Researcher: This site on a PIN domain-containing protein from unclassified Candidatus Bathyarchaeota mixes greasy leucines with arginines, lysine and glutamates. A binder must cover the former while accommodating the charges. What does that ask of our 80-residue minibinder?

Target: MSQRLIFDASGILNLLRILGGRAPDVLRRGSTITLAFYEVGNALWRECSLLGRITSEEASKTIRTVFGLLQTMNVVELKSEKIGDSILNLAIKLGITYYDASYLAEAIRTGGVLVTDDEKLSKAAESIGLKTKTSRELIDHP

Starting binder: QREYFDWTLPLENANEDSIATFKFLLIQENEEFYSSLSKDDARFAFEQVGKYREIIKNDDGTVTLRQDIDELKEAVKKRQ

Computed backbone of the complex, before any changes:
């Protein structure tokens, strides 16, 4: 009944986009890892500093909204030597970044479903037998 | 036929932070369009988001922020 849901940054942002004010009800029962905070922050920095699409004030307002949402979730820190070794071996085995492998390792550790809209990450997860859902699939088939 | 970007939230959450977030989410949904633009045109397109945004009060105590995507793209074309 209670399958654990592990969200990456792409899944979180897309659920926020699709569900608006209903996003907290879905996300607060799920988990993410601390990396998601950095990915959101870096995306906003890129939109502002590299792409010039938003101002620093707009980025600050957005980070307050999104970090407020992230803080309602179960946020997991992957900081033990054991989990670090597992992430590293997974990244090497699959030919993916340590960052991407971190989400997979948490899904493996919990036996959970990875919720991501990143096709590369979902394909990597499926290649090792993990269950995945896109944000749309989660809404349609909770 | 007209393309809109809609984002629905409780009325009490319709603030400056949510408006900035709306703009960011709109860019993410329309990444291909924004990627095709120069830096100056992209900033102009982003600034137009707030200009033609509709605020729709719903019966259930929520509001929908609506951006007409076709008008946004047309405004950018006219500037060019």
């Amino acid at each position: 009944m209670s399958q654990r849901l592990i969200f990456d940054a792409s899944g979180i942002l897309n659920l926020l986009r699709i569900l608006g004010g209903r996003a907290p009800d879905v996300l607060r029962r799920g988990s993410t890892i601390t990396l998601a905070f950095y990915e959101v922050g870096n995306a906003l920095w890129r939109e502002c500093s590299l792409l010039g699409r938003i101002t620093s004030e707009e980025a600050s307002k957005t980070i307050r909204t999104v970090f407020g949402l992230l803080q309602t979730m179960n946020v997991v820190e992957l900081k033990s030597e054991k989990i670090g070794d597992s992430i590293l071996n997974l990244a090497i085995k699959l030919g993916i970044t340590y960052y991407d492998a971190s989400y997979l390792a948490e899904a493996i550790r919990t036996g959970g479903v990875l919720v991501t809209d990143d096709e590369k990450l979902s394909k990597a997860a499926e290649s090792i037998g993990l269950k995945t859902k896109t944000s749309r699939e989660l809404i349609d088939h909770p | 036929q007209r393309e809109y970007f809609d984002w629905t939230l409780p009325l009490e959450n319709a603030n400056e932070d949510s408006i900035a977030t709306f703009k960011f989410l709109l860019i993410q949904e329309n990444e291909e369009f924004y990627s095709s633009l120069s830096k100056d045109d992209a900033r102009f397109a982003f600034e137009q988001v707030g200009k033609y945004r509709e605020i729709i009060k719903n019966d259930d105590g929520t509001v929908t922020l609506r951006q007409d995507i076709d008008e946004l793209k047309e405004a950018v074309k006219k500037r060019q």

Modeller: Every structure and binding effect here is predicted, and none is measured. The binder meets the site with its first strand and three helices, chiefly the first. Each mutant is built on the current lead and compared with it.

Researcher: Take D6Y with E16K. On the binder, strand residue D6 has no steady contact, while first-helix E16 forms a salt bridge with target K61.

Modeller: Predicted affinity is much lower, and no reliable pose emerges. Lysine facing lysine probably repels, though D6Y may contribute.

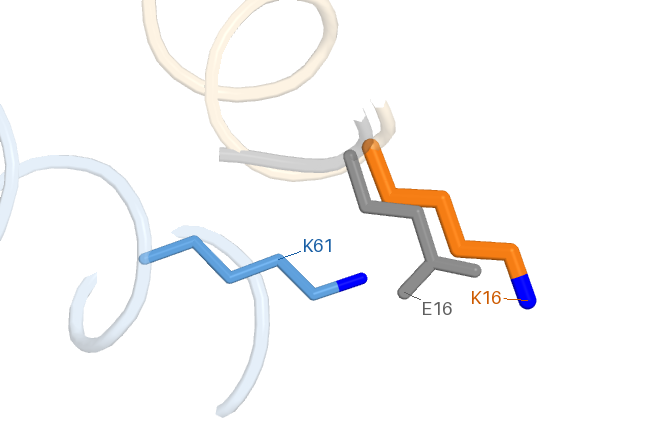
E16K beside target K61, with the old side chain gray, the new one orange and target residues blue. Throughout, dashed lines are the polar contacts of just the one model drawn; only those that persist from model to model count as bonds in the text.

Researcher: What about A20V? This first-helix alanine rests against target E58 and K61, and its backbone hydrogen-bonds to T62.

Modeller: The mutant has far lower predicted affinity and no dependable pose. A branched side chain probably crowds this close approach.

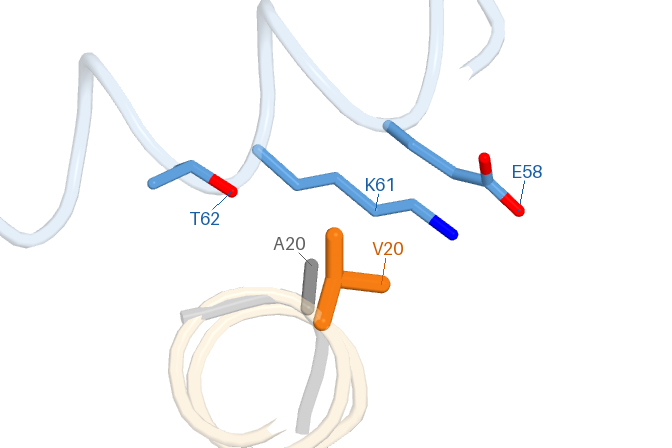
A20V with target E58, K61 and T62.

Researcher: S35V changes a second-helix serine that hydrogen-bonds to target R53.

Modeller: Predicted affinity is lower. Valine only grazes R53, although binder T21 gains a backbone hydrogen bond to target T62. Valine may suit this polar spot poorly.

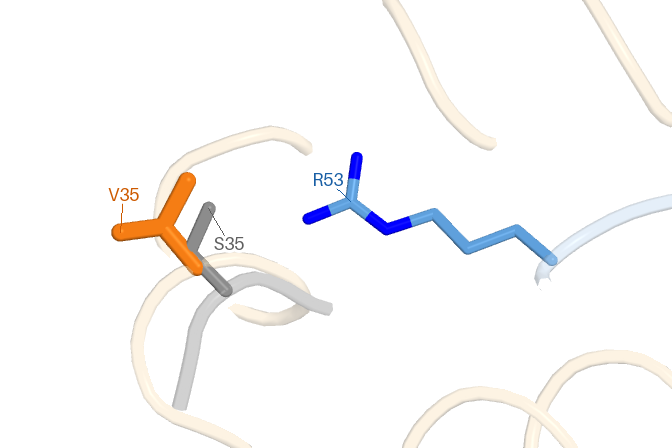
S35V beside target R53.

Researcher: And I27D? That first-helix isoleucine lies against target R53.

Modeller: Predicted affinity ends up much lower, with no convincing pose. Aspartate could pair with arginine, but this position seems to need nonpolar contact with its long side chain.

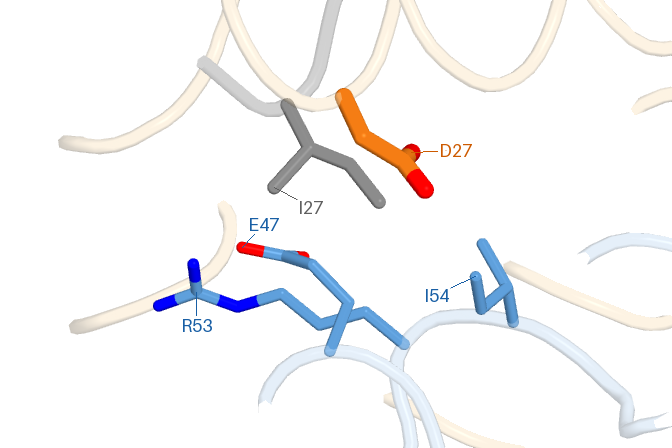
I27D among target E47, R53 and I54.

Researcher: N30V sits in a binder loop and Y52H in the third helix. Neither original residue steadily touches the target.

Modeller: Together they give higher predicted affinity, and this becomes the current lead. Neither new residue makes steady contact. Binder S35 loses its hydrogen bond to target R53, so that bond appears dispensable, and E29 stops packing against target R17. The contacts don't explain the gain.

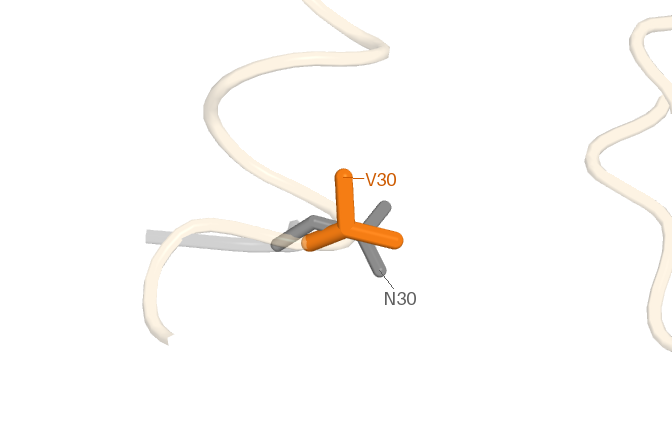
N30V, with no target residue close enough to draw.

Researcher: How about A20Q with Y34D? The alanine meets target E58, K61 and T62, and the second-helix tyrosine leans on target R53.

Modeller: Much lower predicted affinity, without a credible pose. Glutamine may be too large, and aspartate gives up the ring against R53. Either could be responsible.

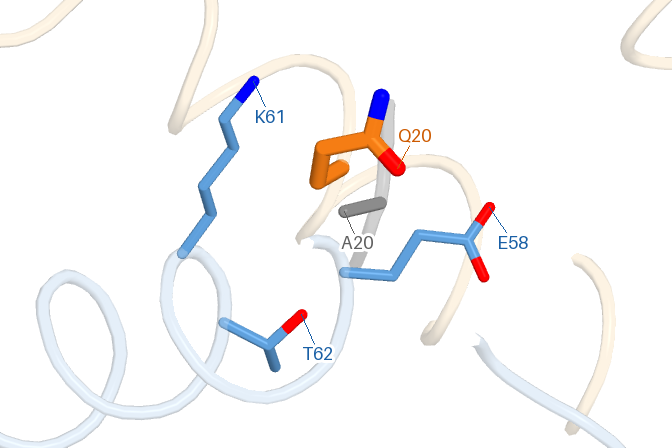
A20Q with target E58, K61 and T62.

Researcher: Suppose A20V, at that same spot, comes with F24I. The first-helix phenylalanine contacts target L13, L44, E47 and T62.

Modeller: Predicted affinity is lower. V20 still touches E58 and K61 but lacks the hydrogen bond to T62. I24 keeps L44 and T62 and reaches target I54, but loses L13 and E47. Binder K23 loses its salt bridge to E58, while R43 finds the target R53 backbone. A pose survives this time, so the room at position 20 may depend on its surroundings.

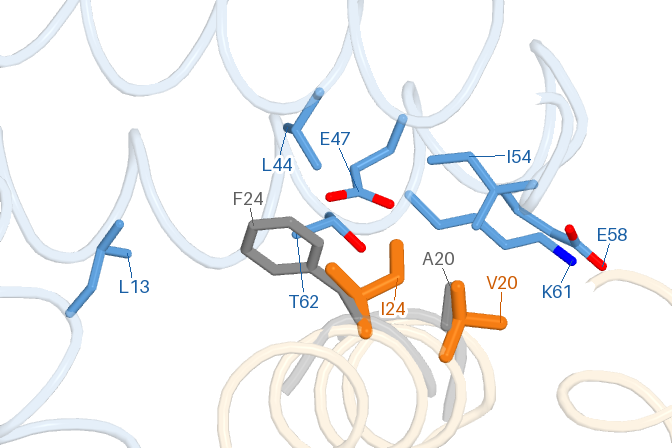
F24I and A20V among target L13, L44, E47, I54, E58, K61 and T62.

Researcher: D17E and E29K both lie in the first helix. D17 touches target K61 and pairs with R64, and E29 pairs with target R17.

Modeller: These leave predicted affinity lower. E17 retains both contacts, but K29 puts positive charge near R17. Repulsion is a plausible cause, though binder Y34 and F46 also lose packing.

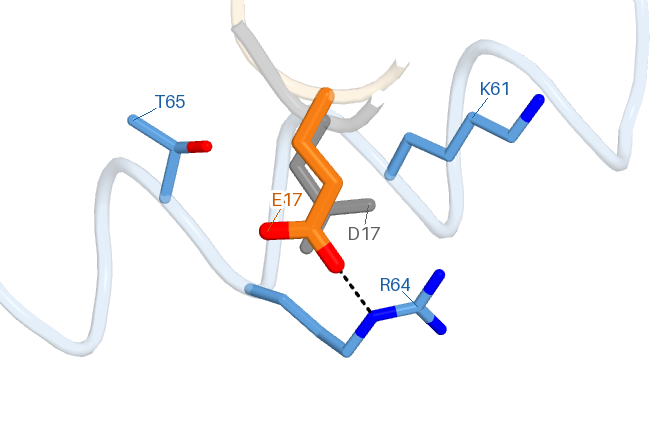
D17E with target K61, R64 and T65.

Researcher: What of A20L with K23Y? The alanine sits by target E58, K61 and T62, and first-helix K23 forms a salt bridge with E58.

Modeller: Predicted affinity is far lower, and the pose is unresolved. Crowding, the missing positive charge, or both could explain it.

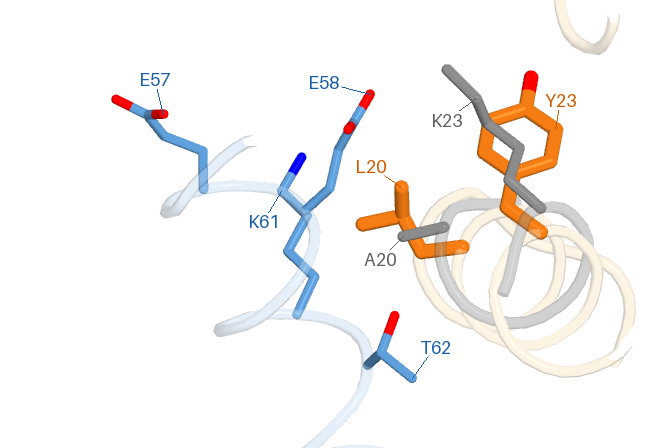
A20L and K23Y near target E57, E58, K61 and T62.

Researcher: Consider F5D with T21A. Strand residue F5 rests on target R17. First-helix T21 packs against and hydrogen-bonds to target T62 and T65.

Modeller: No reliable pose forms, and predicted affinity is much lower. Losing either the ring or threonine's hydroxyl and methyl could loosen the fit.

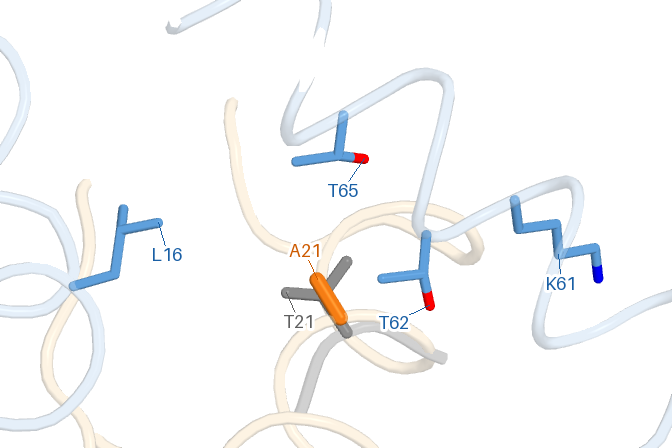
T21A among target L16, K61, T62 and T65.

Researcher: L9E and S35A change a strand residue that brushes target G21 and a helix residue that now just brushes target R53.

Modeller: The pair has much lower predicted affinity and no trustworthy pose. Such faint contacts don't explain that. The binder's own fold may be affected.

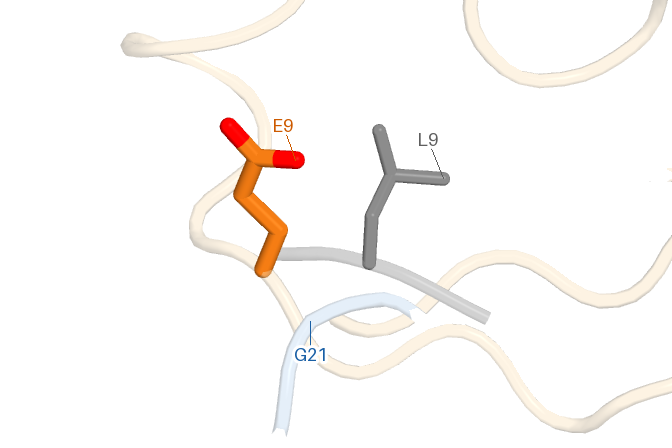
L9E near target G21, with the mutant laid onto the earlier design's pose.

Researcher: And W7Y? The strand tryptophan covers target L16, R17 and G20 and hydrogen-bonds to the L16 backbone.

Modeller: Predicted affinity is far lower. Tyrosine still touches L16 and G20 but loses the hydrogen bond and the R17 contact. Tryptophan's broad ring and its NH donor apparently fit in a way tyrosine cannot copy.

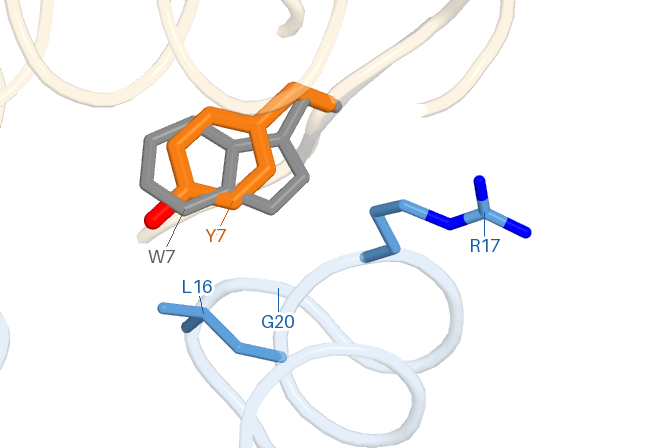
W7Y against target L16, R17 and G20.

Researcher: K39N and F46L are in the third helix. K39 touches target L51 and G52, and F46 touches target R53, I54 and E58.

Modeller: Predicted affinity is essentially unchanged, so the current lead stays. N39 has no steady contact, and L46 keeps only R53. Binder K23 now packs against I54 and E58, perhaps compensating.

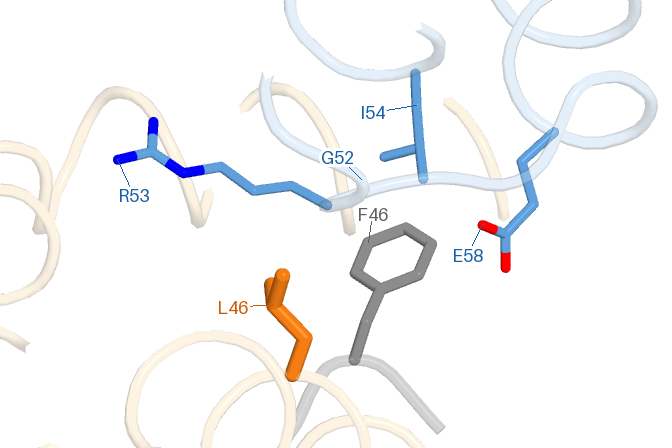
F46L near target G52, R53, I54 and E58.

Researcher: Then E29Q with F46D, replacing the salt bridge to target R17 and the ring against target R53, I54 and E58?

Modeller: Predicted affinity is higher, and both substitutions enter the current lead. Q29 hydrogen-bonds to R17, binder K23 packs against I54 and E58, and binder Q28 hydrogen-bonds to target E47. These contacts may outweigh D46 lying near the like charge of E58, but neither substitution can be credited alone.

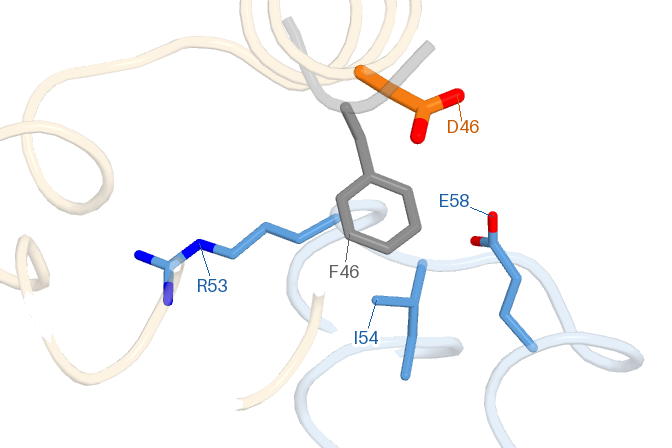
F46D near target R53, I54 and E58.

Researcher: What about A20S with A42F? A20 meets target E58, K61 and T62, while third-helix A42 skims target G52 and R53.

Modeller: There is little change in predicted affinity, and neither is kept. Serine preserves alanine's contacts, probably because it is small. F42 packs against R53 as binder Y34 loses its hold there, perhaps an even trade.

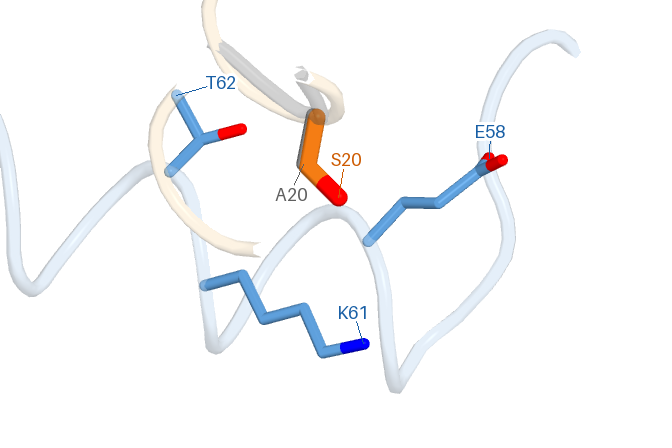
A20S with target E58, K61 and T62.

Researcher: Q28L replaces the first-helix glutamine that hydrogen-bonds to target E47.

Modeller: This mutant has higher predicted affinity and becomes the current lead. Leucine packs against target L13, and burying nonpolar surface there probably outweighs the lost bond. Binder D17 also gains packing against target R64, and K39 hydrogen-bonds to the target S49 backbone.

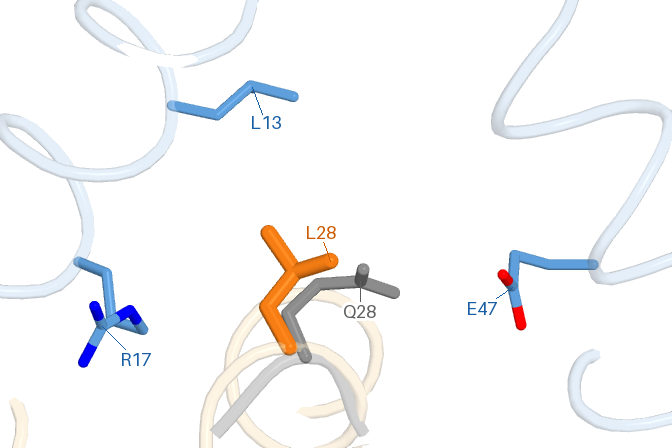
Q28L among target L13, R17 and E47.

Researcher: F5Y and Q29M both face target R17, which F5 packs against and Q29 hydrogen-bonds to.

Modeller: Predicted affinity comes out much lower. Both new residues pack against R17, and Y5 hydrogen-bonds to its backbone. However, Q29's hydrogen bond is gone, and binder L28, K39 and A42 lose contacts with target L13, S49 and R53, respectively. The binder may have shifted unfavorably.

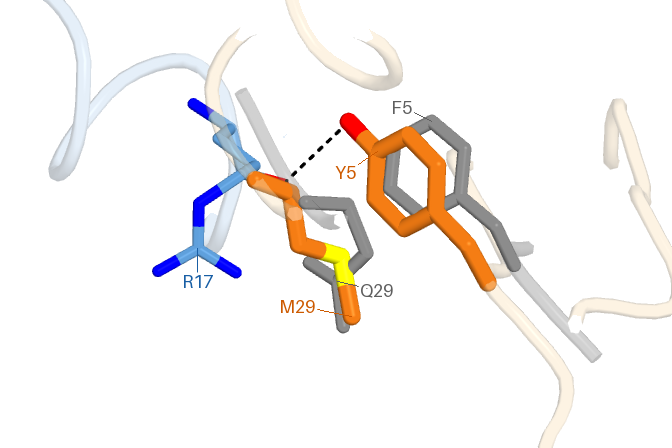
F5Y and Q29M around target R17.

Researcher: And T8Q with T21Y? Strand residue T8 shares a backbone hydrogen bond with target G21. T21 touches target T62 and hydrogen-bonds to T65.

Modeller: Far lower predicted affinity, with no dependable pose. Tyrosine probably overfills threonine's space, although T8Q could also disturb the strand.

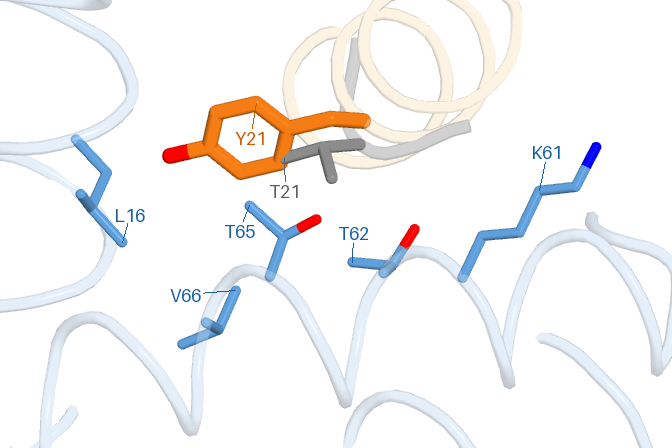
T21Y among target L16, K61, T62, T65 and V66.

Researcher: Which design is best overall?

Modeller: The one carrying Q28L, E29Q, N30V, F46D and Y52H. Its predicted affinity is much higher than the starting binder's, and its interface is modelled with confidence.

Final binder: QREYFDWTLPLENANEDSIATFKFLLILQVEEFYSSLSKDDARFADEQVGKHREIIKNDDGTVTLRQDIDELKEAVKKRQ

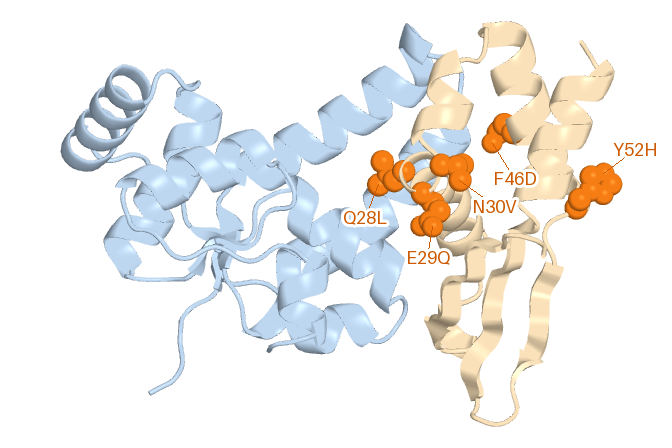
The final complex, with the target pale blue, the binder pale orange and side chains that differ from the start as orange spheres.

Researcher: So what does this target want from a binder?

Modeller: The predictions favor tryptophan at binder position 7 against target L16 and R17, leucine at 28 against target L13, and isoleucine at 27 against target R53. Position 20 is best kept small.

Evidence from paired substitutions is less certain. It supports phenylalanine at binder positions 5 and 24, threonine at 21 and glutamine at 29, along with an acid at 16 facing target K61 and lysine at 23 facing target E58. Binder position 46 needs no aromatic ring.

The predictions argue against bulk at 20 or 21, aspartate in place of the nonpolar contact at 27, and positive charge facing target K61 or R17.